Sequence changes in a minibinder against a Roadblock/LAMTOR2 protein

Our target is the Roadblock/LAMTOR2 domain-containing protein from Pleurocapsa sp. SU_196_0.

Target sequence: MNADIISHAIYDIRQSISEAMITSNLTGPEGVVLVSYNANAAIGFAATLTDFVKDTLKASGFAALGRLQMARFSNNALGVTFVKGDYAWFMLLDLNKVSLGMVTTYVTPRATRALDAAIECVALEVLL

Starting binder sequence: MSEEEEKLEARLERLGKRFLERMGSNEEYEFGYMVLQGPDTTALVLFALKKETGEIVAGVTFSADDDEDKSDDEVVDELIEKAKEKENQ

All structures and effects here come from computation, and none from experiment.

1. We begin by changing Thr41 to Glu, in a binder loop that rests against the target's Phe62. The change seems to leave predicted affinity intact. Glutamate still meets Phe62, probably through the carbon stem of its side chain. The parent sequence, our best design so far, stays as it is.

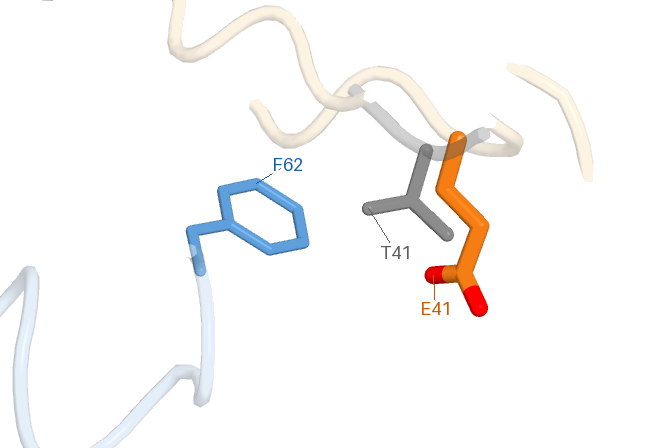
Thr41 to Glu beside target Phe62, with the old side chain gray, the new one orange and the target blue. Each close-up shows one of several predicted models, with close polar atoms joined by dashes; the discussion ignores those that don't recur across predictions.

2. Now we pair Glu30 to Leu with Thr41 to Glu. Glu30, on the binder's first strand, touches and hydrogen-bonds to target Asn75. The prediction for this pair: strongly affinity-reducing. Leucine reaches Asn75 but cannot make that bond, and binder Phe31 loses its packing against target Ser74. Since Glu41 alone is neutral, suspicion falls on the leucine.

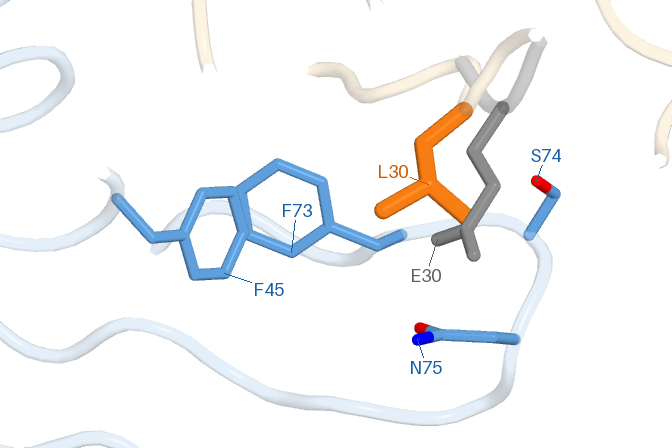
Glu30 to Leu, with target Phe45, Phe73, Ser74 and Asn75.

3. Next comes Lys82 to Arg, in the binder's second helix, with no lasting target contact. For this change, what we find is that predicted binding holds. Arginine keeps the charge and likewise stays off the target, so the interface presumably feels little difference. We keep lysine.

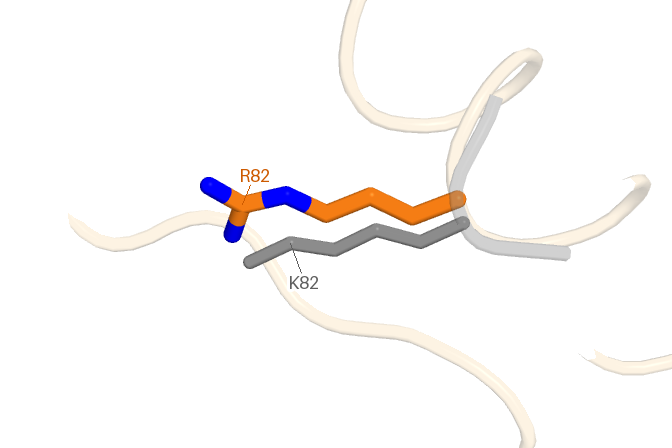
Lys82 to Arg, with no target residue near enough to draw.

4. This variant combines Gly32 to Lys, in the first strand, with Gly54 to Asn, in a loop. Gly32 grazes target Arg72 and Phe73, and Gly54 grazes target Gly44 and Phe45. Note the result: predicted binding goes far down. No reliable bound arrangement emerges. Either site may need glycine's smallness or flexibility, but we cannot tell which.

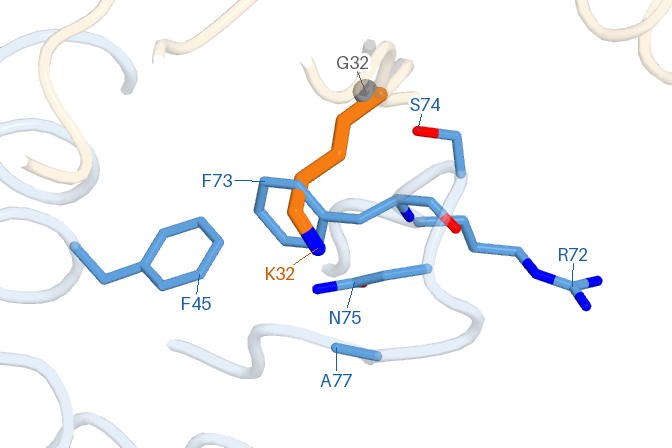
Gly32 to Lys laid onto the parent's pose, with target Phe45, Arg72, Phe73, Ser74, Asn75 and Ala77.

5. We turn to Leu20 to Lys, in the binder's first helix, where leucine has no consistent target partner. This seems to diminish predicted affinity sharply, and the binder's placement becomes uncertain. Target contacts don't explain it. Perhaps leucine helps hold the binder's own fold together, a job poorly suited to a charged residue.

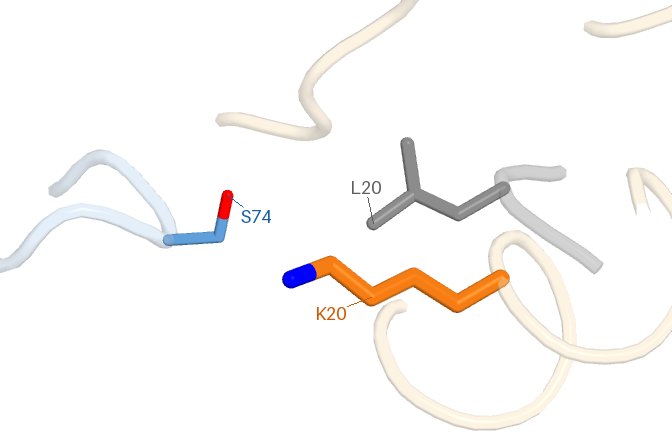
Leu20 to Lys, with target Ser74.

6. Consider Tyr33 to Ala. This first-strand tyrosine lies against target Arg72, and their backbones share a hydrogen bond. The computed verdict: strongly affinity-reducing. The complex can no longer be modelled with confidence. Alanine could make the same backbone bond, so the missing side chain probably supports the pairing of the two strands.

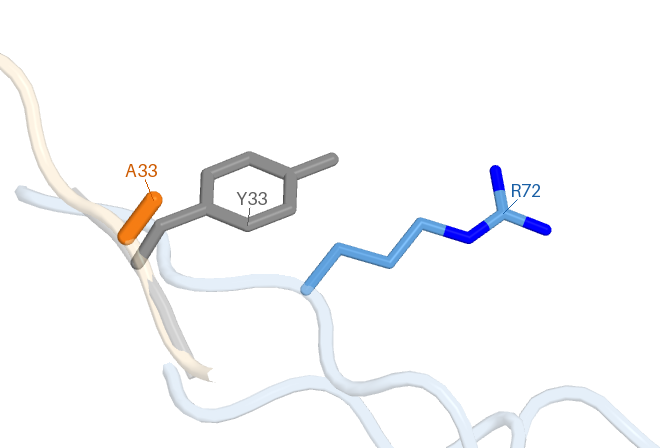
Tyr33 to Ala, with target Arg72.

7. On the binder's second strand we change Phe47 to Met. The ring sits among target Leu49, Phe52, Ala71 and Phe73. Here the consequence is that predicted binding improves, and Met47 enters the parent sequence. Methionine keeps only Phe52 and Phe73, but binder Met34 gains target Phe52, binder Gly54 forms a backbone bond with target Phe45, and binder Glu55 meets target Gly44. Binder Glu30 loses its bond to Asn75. A flexible, still hydrophobic side chain may let the surrounding surfaces settle together.

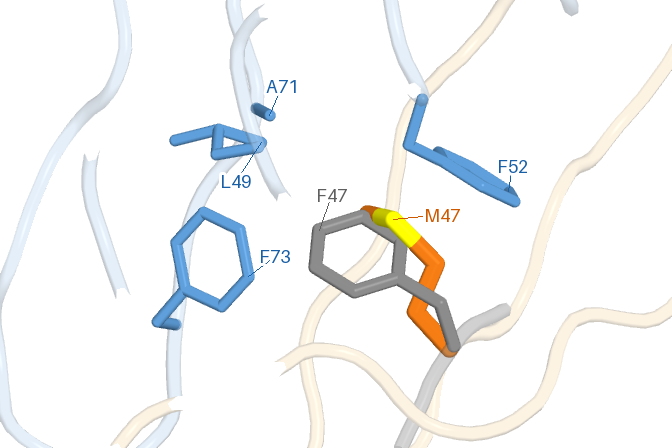
Phe47 to Met, with target Leu49, Phe52, Ala71 and Phe73.

8. Back at the tyrosine lying against target Arg72, we try Tyr33 to Gln. Note what happens: computed binding drops steeply. The binder finds no convincing position on the target. Glutamine is longer than alanine, but may still offer too little nonpolar surface to the arginine's stem.

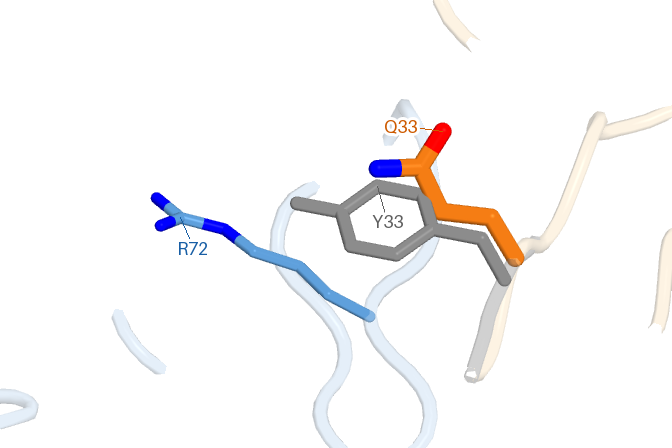
Tyr33 to Gln, with target Arg72.

9. Now take Ala43 to Lys, on the second strand, where alanine touches target Phe62. This seems to enhance predicted affinity, and we carry Lys43 forward. Lysine keeps the Phe62 contact, while binder Met47 picks up target Leu49. Its long carbon chain plausibly covers the aromatic ring better than a methyl group, leaving the charge in water.

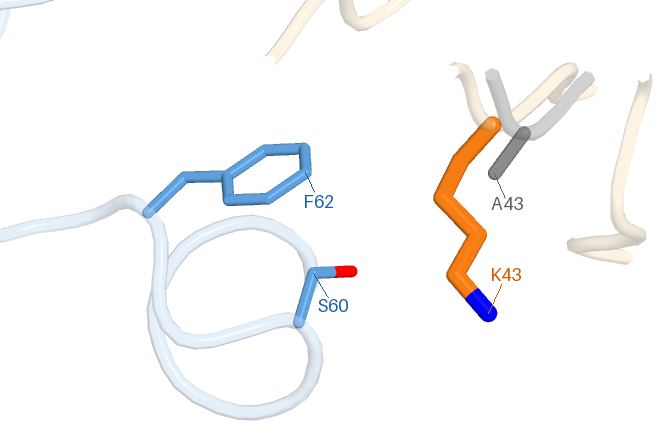
Ala43 to Lys, with target Ser60 and Phe62.

10. Two first-strand changes come together, Phe31 to Tyr and Gln37 to Val. Phe31 lies against target Ser74 and bonds to it through the backbone, while Gln37 has a backbone hydrogen bond to target Arg67. The prediction for the pair: strongly affinity-reducing. Tyr31 keeps the bonds but not the packing, and Val37 only brushes Arg67 and Phe62. Some contacts appear elsewhere, but the Gly54 bond to target Phe45 goes, and binder Lys17 approaches the like-charged target Arg72. The binder may have shifted, and we cannot blame either change alone.

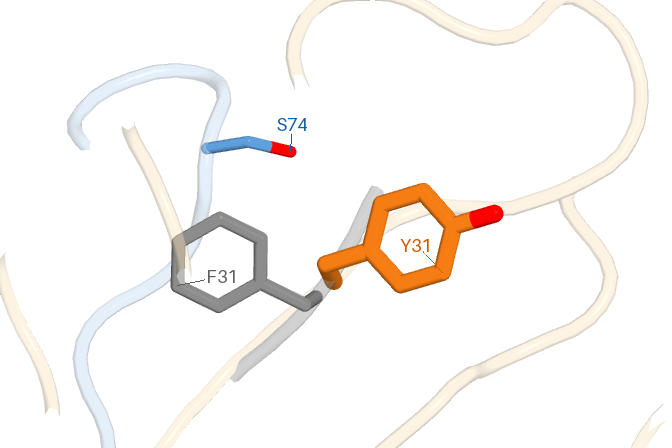
Phe31 to Tyr, with target Ser74.

11. Here is Glu30 to Leu by itself. In the current parent sequence, glutamate hydrogen-bonds to target Ser74 and the backbone of Asn75. What we find is that predicted binding worsens greatly. Leucine touches target Phe45 and Asn75, but both bonds vanish, and binder Phe31, Met47 and Leu49 each lose a packing contact. The added hydrophobic surface apparently fails to repay those losses.

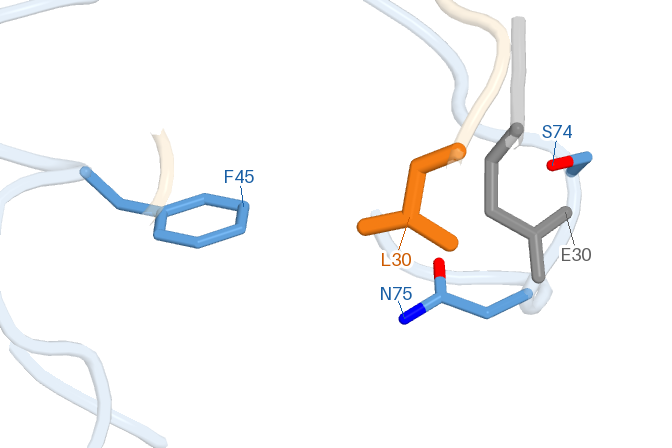
Glu30 to Leu, with target Phe45, Ser74 and Asn75.

12. We next change Tyr33 to Lys, again opposite target Arg72. Note the outcome: predicted binding stays put, and we retain tyrosine. Lysine preserves the backbone bond and the packing despite sharing arginine's charge. Its long carbon stem may supply what alanine and glutamine lack, though those were tried in earlier parent sequences.

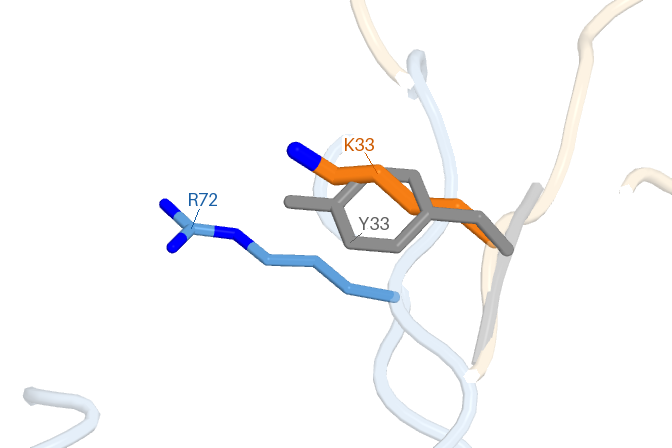
Tyr33 to Lys, with target Arg72.

13. Thr41 to Glu returns, now with threonine only skimming target Phe62. It seems to leave computed affinity intact, and is not adopted. Glutamate sits more fully against Phe62, while binder Met47 loses target Leu49. This loop position appears comfortable with either polar residue.

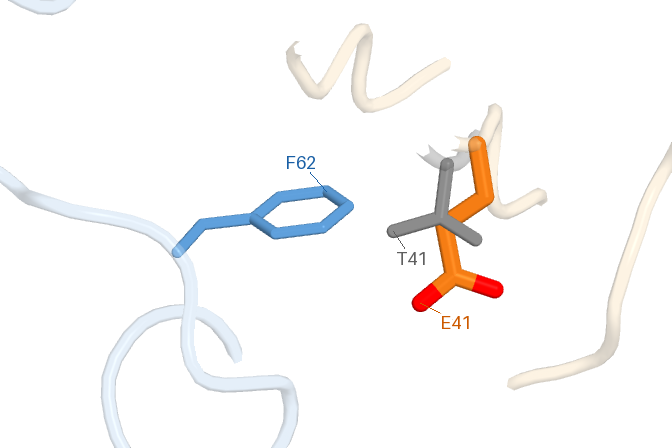
Thr41 to Glu, with target Phe62.

14. We also revisit Glu30 to Leu with Thr41 to Glu, replacing the partner of target Ser74 and Asn75 and the residue skimming Phe62. The computed verdict: strongly affinity-reducing. Glu41 hardly reaches Phe62, and the lost bonds and packing match those with Leu30 alone, again pointing to the leucine.

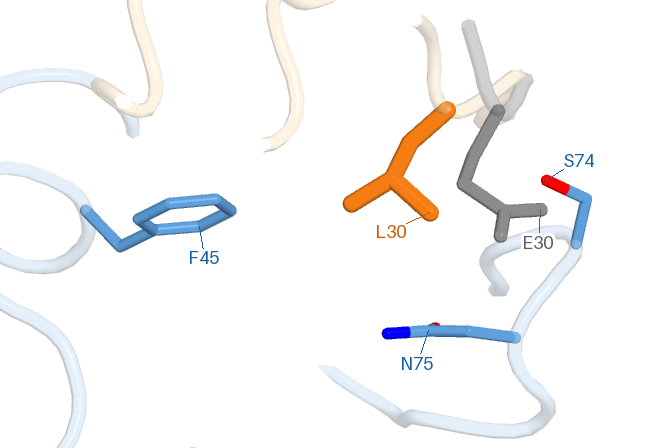
Glu30 to Leu, with target Phe45, Ser74 and Asn75.

15. This variant joins Met34 to Trp with Lys43 to Gly. Met34, on the first strand, nestles among target Phe52, Val53 and Ala71, and Lys43 covers Phe62. The consequence is that predicted binding worsens greatly. Tryptophan adds target Thr56 and a hydrogen bond to Gln69, but glycine nearly lets go of Phe62. Binder Leu36 loses target Gln69, and binder Gln37 its bond to Arg67. The bulky ring may displace the strand, or glycine may loosen the sheet; this variant cannot separate the two.

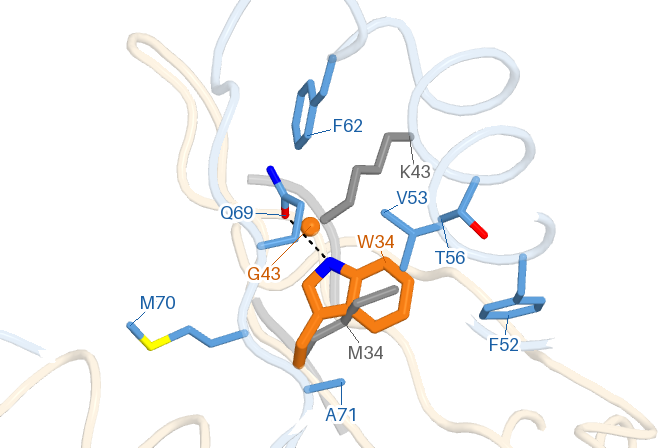
Met34 to Trp and Lys43 to Gly, with target Phe52, Val53, Thr56, Phe62, Gln69, Met70 and Ala71.

16. Now we change Met47 to Gln, amid target Leu49, Phe52 and Phe73. Note the effect: predicted binding falls a long way, with no trustworthy complex to inspect. Glutamine is about methionine's size, so the likely cost is burying a polar amide in a hydrophobic patch.

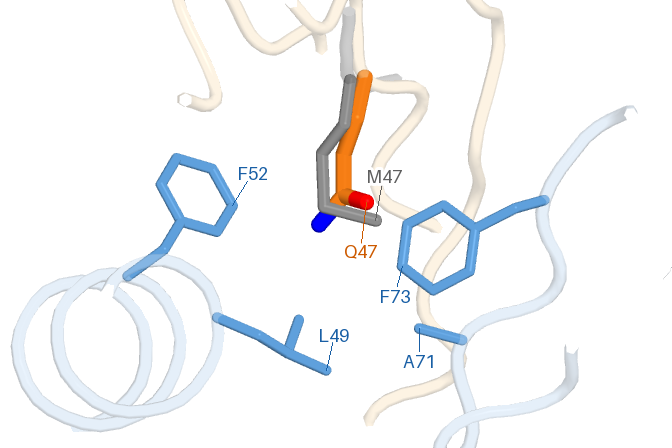
Met47 to Gln, with target Leu49, Phe52, Ala71 and Phe73.

17. Next is Lys43 to Phe, at the contact with target Phe62. This seems to leave predicted affinity intact, so lysine stays. The new ring touches both Phe62 and Ser60 of the target. That suggests lysine's advantage over alanine lies in its reach and nonpolar surface more than its charge.

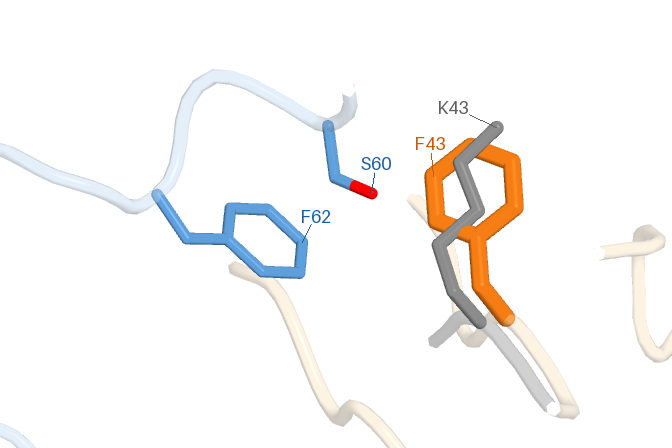
Lys43 to Phe, with target Ser60 and Phe62.

18. We combine Glu30 to Leu with Phe31 to Tyr, neighbours that between them hold target Ser74 and Asn75. The prediction for this pair: affinity-enhancing, and both are kept. Leu30 touches Asn75, and Tyr31 retains both its bonds and the Ser74 packing that phenylalanine loses beside leucine. Binder Val35 and Thr53 gain backbone hydrogen bonds to target Gln69 and Gly44, respectively, and binder Met34 reaches Gln69, though a few packing contacts disappear. Since leucine alone is damaging, tyrosine appears to rescue it, perhaps by reseating the strand.

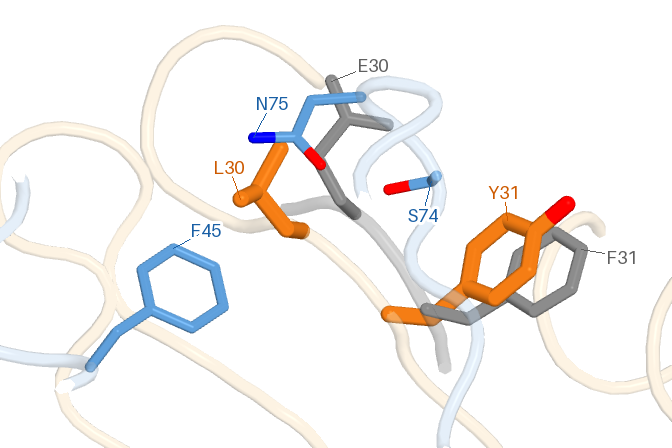
Glu30 to Leu and Phe31 to Tyr, with target Phe45, Ser74 and Asn75.

That variant is our best overall. It carries Glu30 to Leu, Phe31 to Tyr, Ala43 to Lys and Phe47 to Met, and is predicted to bind far better than the start, with a confidently modelled interface.

Final binder sequence: MSEEEEKLEARLERLGKRFLERMGSNEEYLYGYMVLQGPDTTKLVLMALKKETGEIVAGVTFSADDDEDKSDDEVVDELIEKAKEKENQ

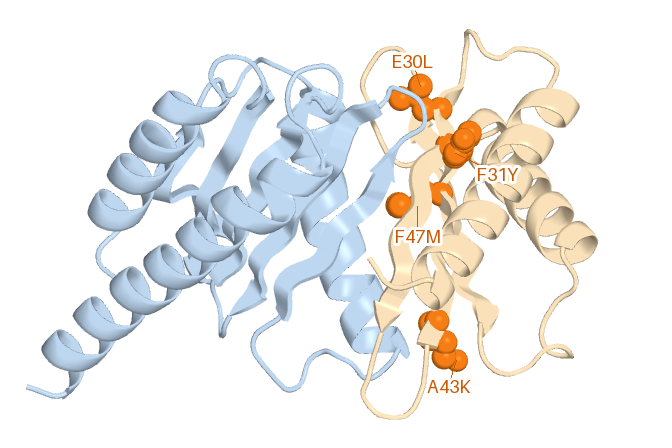
The final complex, with the target pale blue, the binder pale orange and the changed side chains as orange spheres.

So what does this target want? The predictions favor a binder strand, residues 31 to 37, that makes backbone hydrogen bonds along target Ser74, Arg72, Gln69 and Arg67, plus a loop, residues 53 to 56, that holds target Gly44, Phe45 and Thr48. Hydrophobic binder residues at 34, 45, 47, 49 and 56 cover the patch around target Phe52 and Phe73, with flexible methionine preferred at 47. Side chains with ample carbon surface are favored at 43 (lysine or phenylalanine) and at 33 (tyrosine or lysine). Leu30 is favored only alongside Tyr31.

In the binder, the predictions argue against glutamine at 47, alanine or glutamine at 33, and lysine at 20. They also disfavor three pairs whose members remain unseparated: Lys32 with Asn54, Tyr31 with Val37, and Trp34 with Gly43.